# A minibinder against 4-oxalocrotonate tautomerase

The target was 4-oxalocrotonate tautomerase from *Atopomonas hussainii*.

Target sequence: MPLYNLACRTPLSATQRQSVATLITQAHCHVTTALPHYVNVVFSDNWALPAGIEVSILGGVRIGGTRTHAVVEKLKRALVAATAQGCGLTPAAVAISTVGMPAQWIIEGGEVMPEPGAEPGANHPQAQHQAQ

Starting binder sequence: FKEEFIKEIEKRLDEILEKYEEVIDEEEKKKIREVGEAIGKIKLSELQKALKKDPEKKEEYMERGVNFHTSMMEGLAEEIKKFKEAQ

Here is the predicted structure of the unmutated complex.
């Protein structure tokens, strides 16, 4: 699963968090053309970010195969745009970095994306619904 | 599996925070540990689902999950270092 950590200068509202999570998921799925699957978004607050930056994105993303450097750069731009839109910021106020992960470190649930509660585990209930 | 995974990611995070000791203050360490806990819960849930499908791959999934988590947390520590260097 892809995972994005958003380090925020100030806390986002619950509505902003939901909007950002939805928009980030849409951007990821659109750019990667992957089968629908959930994207994990984690927020943390009260960071002393560089001047002019309100949110810094750190993404753990798969590298290799069809995920070329060009695709990763397109993905970064789309994620910045999605975050800016969800937060009511200009794109210039959003920074992004990625950590490239070998595909073998990323464990996918396969192509089937179960409905909420179709897969067991109290620790997994939110992953698919955060995409919406 | 859960206890083993949590023990290993906490050990790796302790090592990361020691590596960045001179840059990261105590409040930042607390926030990093909170982020590490949140990411760890997400990854544990994914690993447990994968283990149900392929129980014989326990050691493989442990290694993959720990490496993912450690790489994310080192990336976060490095970003915080960069934030401070930009001050």
């Amino acid at each position: 699963m892809p995972l994005y950590n958003l380090a925020c200068r100030t806390p986002l509202s619950a509505t902003q968090r939901q909007s950002v999570a939805t928009l980030i998921t849409q951007a990821h799925c659109h750019v990667t053309t992957a089968l629908p699957h959930y994207v994990n978004v984690v927020f943390s607050d009260n960071w002393a970010l560089p001047a002019g930056i309100e949110v810094s994105i750190l993404g753990g993303v798969r590298i290799g195969g069809t995920r070329t450097h060009a695709v990763v750069e397109k993905l970064k731009r789309a994620l910045v745009a999605a975050t800016a839109q969800g937060c009511g910021l200009t794109p210039a106020a959003v920074a992004i970095s990625t950590v490239g992960m070998p595909a073998q470190w990323i464990i996918e649930g396969g192509e089937v994306m179960p409905e909420p509660g179709a897969e067991p585990g109290a620790n997994h209930p939110q992953a698919q619904h955060q995409a919406q | 599996f859960k206890e083993e995974f949590i023990k290993e990611i906490e050990k790796r995070l302790d090592e990361i925070l020691e590596k960045y000791e001179e840059v990261i203050d105590e409040e930042e360490k607390k926030k990093i540990r909170e982020v590490g806990e949140a990411i760890g819960k997400i990854k544990l849930s994914e690993l447990q689902k994968a283990l149900k499908k392929d129980p014989e791959k326990k050691e493989e999934y442990m290694e993959r999950g720990v490496n993912f988590h450690t790489s994310m947390m080192e990336g976060l520590a490095e970003e915080i270092k960069k934030f401070k260097e930009a001050q």

All structures and changes in binding described here were computed, and none was checked by experiment.

## Contacts with the target's strands

The first round introduced E28D+K43F+M72L, and predicted affinity decreased sharply from that of the starting design. In binder helix 3, Met72 had rested against target Leu58 and Met101, whereas the shorter, branched leucine reached only Met101. In helix 2, Asp28 still met target Trp47, and Phe43 settled against target Met1 and Leu3, but binder Glu46 lost its hydrogen bond to target Asn40. The decrease could not be assigned to one replacement, and the starting design remained the current lead.

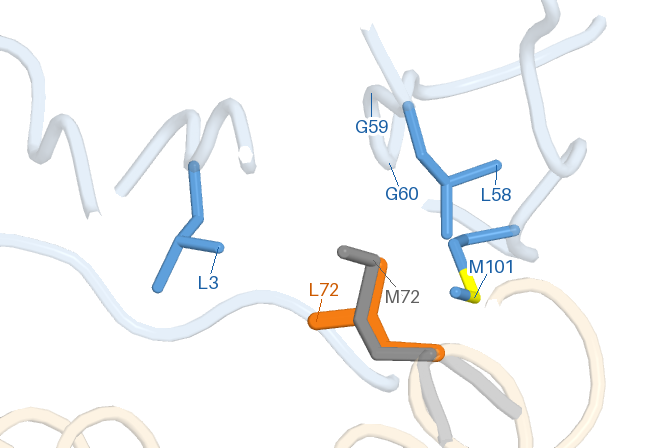
M72L beside target Leu3, Leu58 and Met101, with the old side chain in gray, the new one in orange and target residues in blue. Each close-up shows one of several predicted models, with close polar atoms joined by dashes; only those that persist from model to model count as bonds in the text.

E79Q, in helix 3, increased predicted affinity and became the current lead. Glu79 had hydrogen-bonded to target Ser97. Glutamine kept that bond and added others to target Ser56 and the backbone of Ile57. An amide can both donate and accept hydrogen bonds, and costs less to bury than a carboxylate, which probably suited these uncharged strand residues.

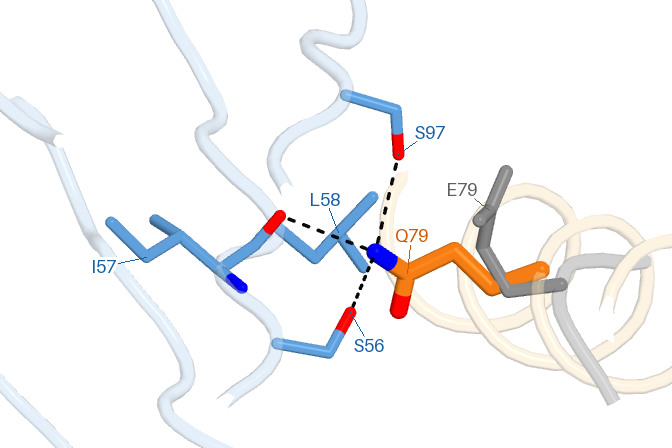
E79Q with target Ser56, Ile57, Leu58 and Ser97.

L76I left predicted affinity essentially unchanged and was not kept. Leu76, in helix 3, had only grazed target Asn5 and Leu58. Isoleucine lay more firmly against Leu58, but the closer fit brought no evident benefit.

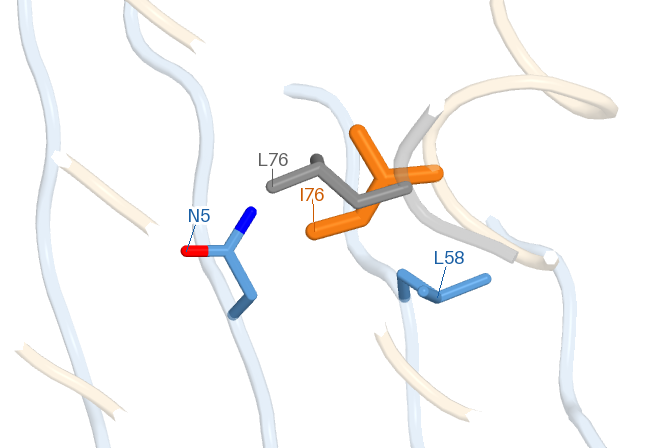
L76I with target Asn5 and Leu58.

## The Trp47 loop and the interface margins

With F83W+Q87N, predicted affinity increased, and the pair joined the current lead. Phe83, late in helix 3, had lain against target Leu49, Pro50 and Ser56. The larger indole retained these partners and also reached Ala7 and Trp47, plausibly filling a mostly nonpolar site more completely. At the binder's C-terminus, Asn87 hydrogen-bonded to the backbone of target Ala48, which glutamine had only brushed. Either replacement could have contributed.

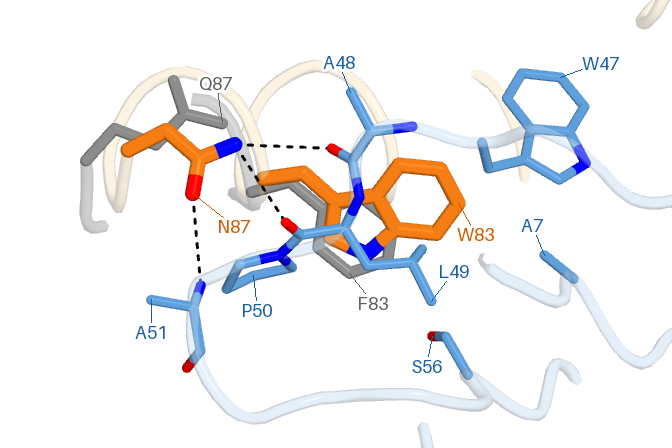
F83W+Q87N with target Ala7, Trp47, Ala48, Leu49, Pro50 and Ser56.

Tested alone, E28D made no appreciable difference to predicted affinity and was set aside. The shorter acid in helix 2 almost lost contact with target Trp47, against which glutamate had packed. That contact seemed dispensable, making K43F and M72L the likelier sources of the first round's decrease.

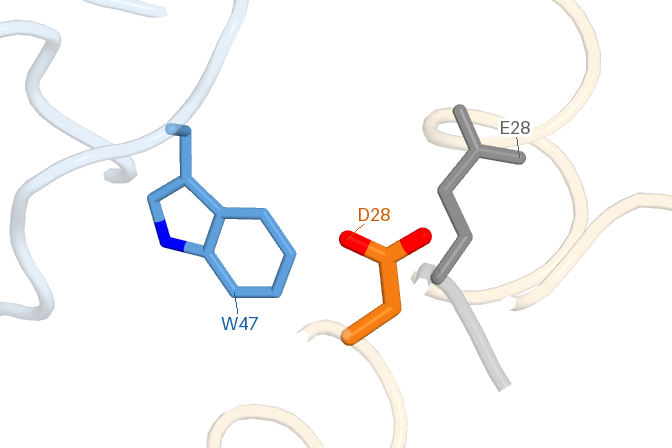
E28D beside target Trp47.

Predicted affinity also held steady with A38G+K49R+N87S, and the current lead stood. In helix 2, Gly38 gave up alanine's faint contact with target Val42, while Arg49, like lysine, merely skimmed target Gly110. Ser87 lost the hydrogen bond to the target's Ala48 backbone. Tolerance of this loss suggested, without proving, that Trp83 had supplied most of the earlier gain.

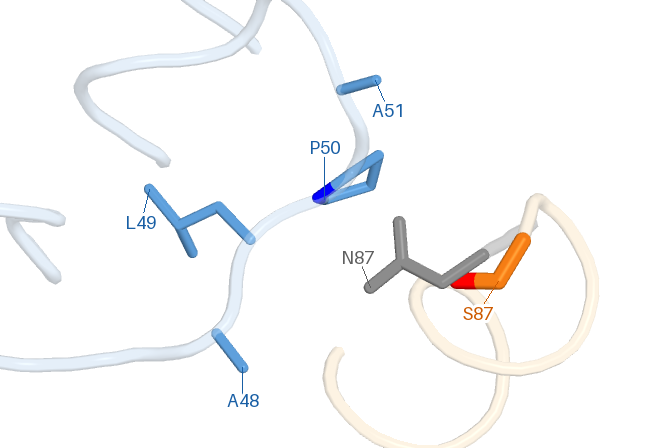
N87S with target Ala48, Leu49, Pro50 and Ala51.

D54N had no clear effect on predicted affinity and was not retained. Asp54, in a binder loop, had been at the fringe of target Gly110, and asparagine made no lasting contact. The charge probably lay too far out to matter.

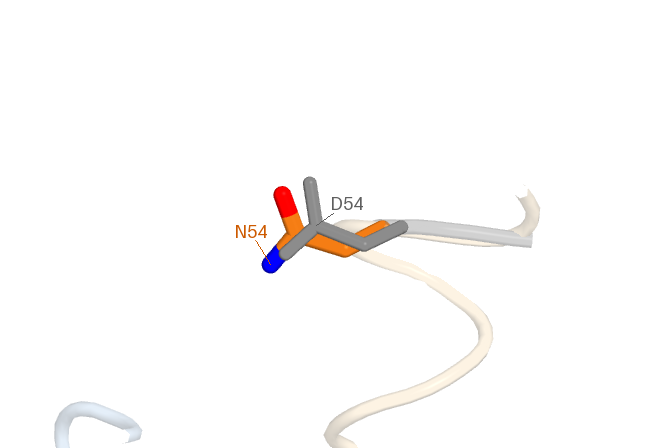
D54N, with the old binder laid onto the new pose and no target residue near enough to be drawn.

A50G+Q79R+W83Y caused a large decrease in predicted affinity and was discarded. Arg79 hydrogen-bonded to target Asn5 and Ser56, but lost glutamine's bonds to Ser97 and the Ile57 backbone. Tyr83 gained a bond to target Ser56 while giving up Ala7, Trp47 and Leu49. In helix 2, Gly50 lost alanine's packing against target Ile107 and Gly110. The new hydrogen bonds may have been poor compensation for a partly buried charge and reduced nonpolar coverage, although the effects were not separated.

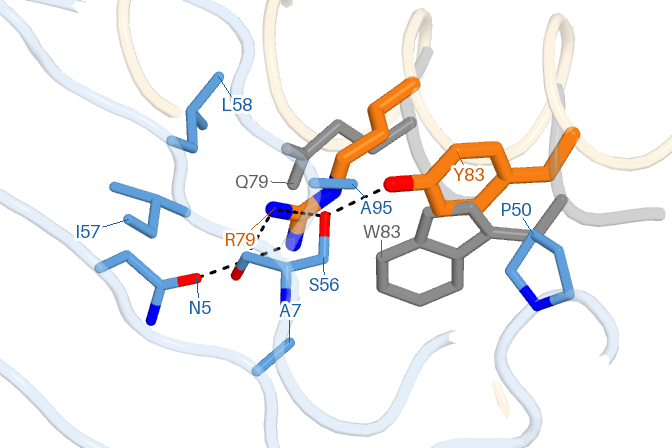
Q79R+W83Y with target Asn5, Ala7, Pro50, Ser56, Ile57 and Leu58.

Predicted affinity decreased steeply with K31T+Y61F+I80M, leaving the current lead in place. Lys31, in helix 2, had lain along target Trp47 and hydrogen-bonded to the backbone of Asn46. The shorter threonine kept only the Trp47 contact. In helix 3, Phe61 and Met80 preserved their predecessors' contacts with target Ile107 and Trp47, respectively. The missing bond was a plausible cause, though the changed side chain at 61 or 80 could also have mattered.

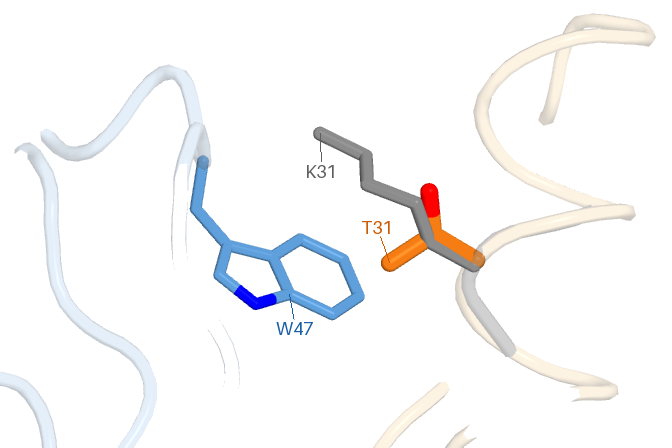
K31T beside target Trp47, with the old binder laid onto the new pose.

## The surface around Met101 and Ile107

The next round, F1H+G65L+F68Y, increased predicted affinity and became the current lead. In helix 3, Leu65 reached target Ile107, where glycine had made no stable contact; leucine also generally favors helices more than glycine does. Tyr68 preserved phenylalanine's packing against target Leu3, Met101 and Ile106, and its hydroxyl allowed a hydrogen bond to the Gly60 backbone. Binder position 1 stayed clear of the target, so the helix replacements were the likelier contributors.

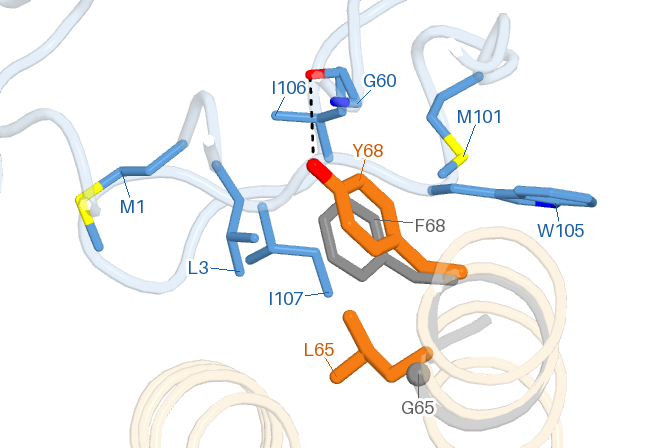
G65L+F68Y with target Leu3, Gly60, Met101, Ile106 and Ile107.

L65F+L76M produced little change in predicted affinity and was not adopted. Phe65 met target Ile107 as leucine had, while Met76 reached target Trp47 in place of faint contacts with Asn5 and Leu58. Binder Gln79 still touched target Ser97 but no longer hydrogen-bonded to it. Both helix 3 sites seemed to accept different hydrophobic shapes.

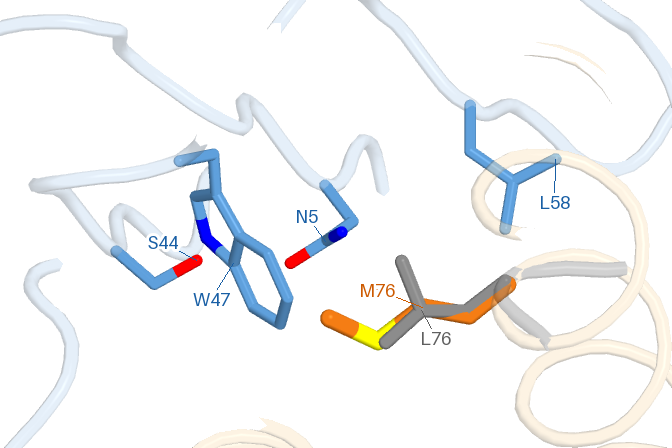
L76M with target Asn5, Ser44, Trp47 and Leu58.

A50G on its own left predicted affinity about level and was dropped. In the current lead, Ala50 only brushed target Ile107, and glycine remained similarly marginal, while binder Glu46 gained a hydrogen bond to the Ile107 backbone. Although the background had changed, this pointed toward Q79R or W83Y as the source of the earlier decrease.

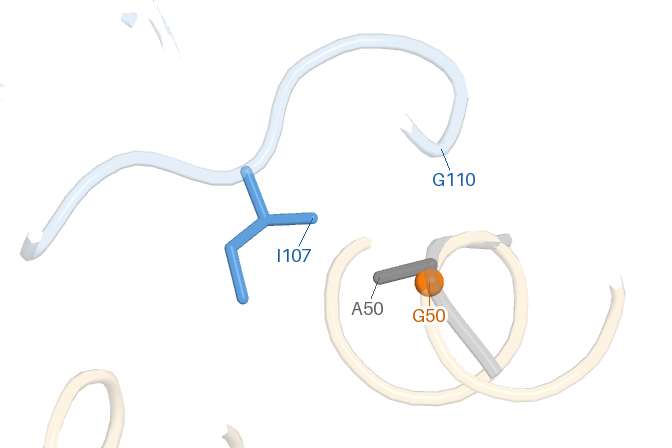
A50G with target Ile107 and Gly110.

After E46I+R64F+N87L, predicted affinity was much the same, so the current lead remained. Ile46, in helix 2, added target Ile107 to glutamate's contact with Met1. Phe64, in helix 3, kept arginine's contacts with target Gln104 and Trp105 and extended to Ile107 and Val112. Leu87 lost the hydrogen bonds to the backbone of target Ala48 and Leu49. Gains and losses may have cancelled, or all may have been minor.

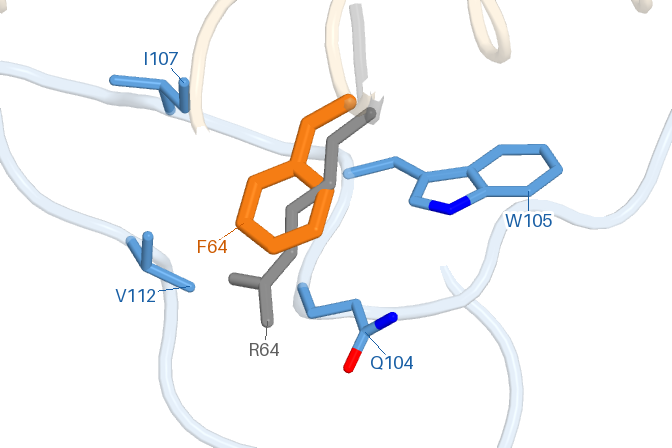
R64F with target Gln104, Trp105, Ile107 and Val112.

R64I+L76F neither increased nor decreased predicted affinity appreciably, and was not carried forward. Ile64 added target Ile107 to the Gln104 and Trp105 contacts, and Phe76 reached target Ala7 and Trp47, unlike the loosely engaged leucine. The contacts did not explain why this extra packing went unrewarded.

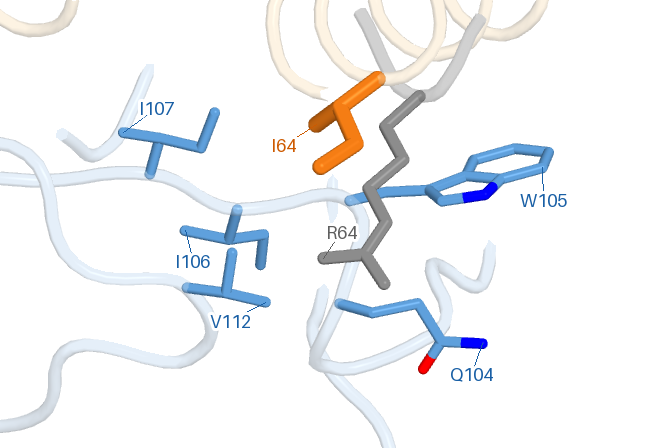
R64I with target Gln104, Trp105, Ile106, Ile107 and Val112.

Predicted affinity was similarly unmoved by Y68W, and tyrosine stayed. The indole packed against target Leu3, Gly60 and Met101, but lost the Ile106 contact and the Gly60 hydrogen bond. That bond therefore appeared replaceable, at least by a larger aromatic ring.

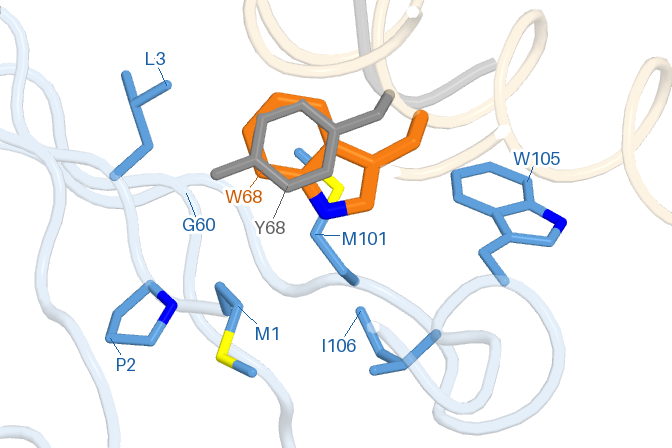
Y68W with target Leu3, Gly60, Met101 and Ile106.

## Helix 2 and the target's loops

E28S gave no real shift in predicted affinity and was left out. Serine scarcely reached target Trp47, much like aspartate before it. Neither glutamate's length nor its charge seemed necessary here.

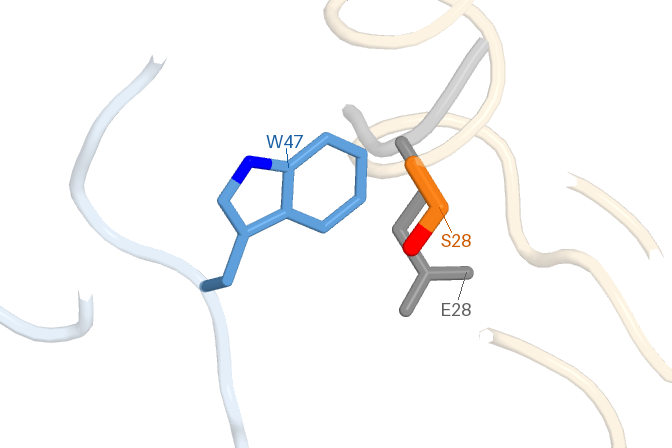
E28S beside target Trp47.

With K49A+L65F, predicted affinity stayed close to that of the current lead, which was retained. Ala49 traded lysine's glancing contact with target Gly110 for an equally slight one with Val112. This time Phe65 did not hold contact with target Ile107, suggesting that this packing alone did not explain the gain from F1H+G65L+F68Y.

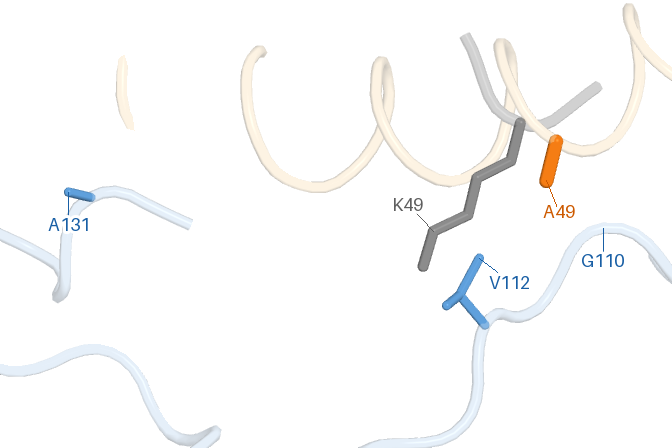
K49A with target Gly110, Val112 and Ala131.

## The interface as a whole

The best design carried F1H+G65L+F68Y+E79Q+F83W+Q87N. Its predicted affinity was much higher than that of the starting binder, and its interface was modeled with confidence.

Final binder sequence: HKEEFIKEIEKRLDEILEKYEEVIDEEEKKKIREVGEAIGKIKLSELQKALKKDPEKKEEYMERLVNYHTSMMEGLAEQIKKWKEAN

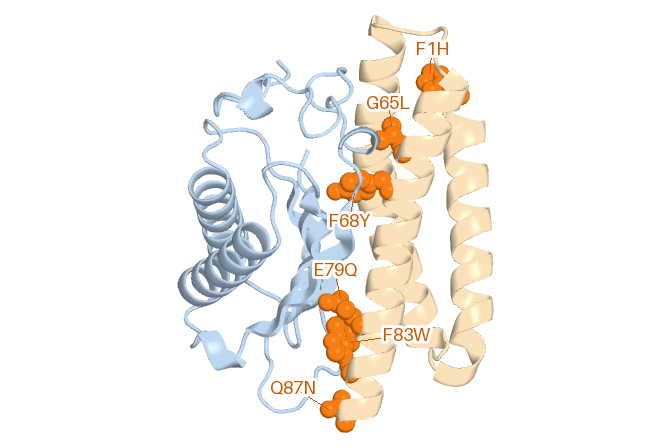
The final complex, with the target in pale blue, the binder in pale orange and side chains that differ from the start as orange spheres.

The predictions favored a helix 3 that combined hydrophobic coverage with neutral hydrogen bonding. The clearest preference, from a single replacement, was glutamine over glutamate at binder position 79, facing target Ser56, Ile57 and Ser97. Combined replacements supported tryptophan at 83 against the target's Trp47 loop, tyrosine or tryptophan at 68 over target Leu3 and Met101, and leucine or phenylalanine at 65.

They also favored keeping binder Met72 against target Leu58 and Met101, and binder Lys31 and Ile80 against target Trp47. Binder positions 28, 49, 50, 54, 64, 76 and 87 tolerated change, and extra hydrophobic contact at 64 or 76 brought no clear gain. The combinations to avoid were those that put arginine at 79 with a smaller ring at 83, shortened Lys31, or exchanged Met72 for leucine alongside K43F, although no individual replacement in them was shown to be responsible.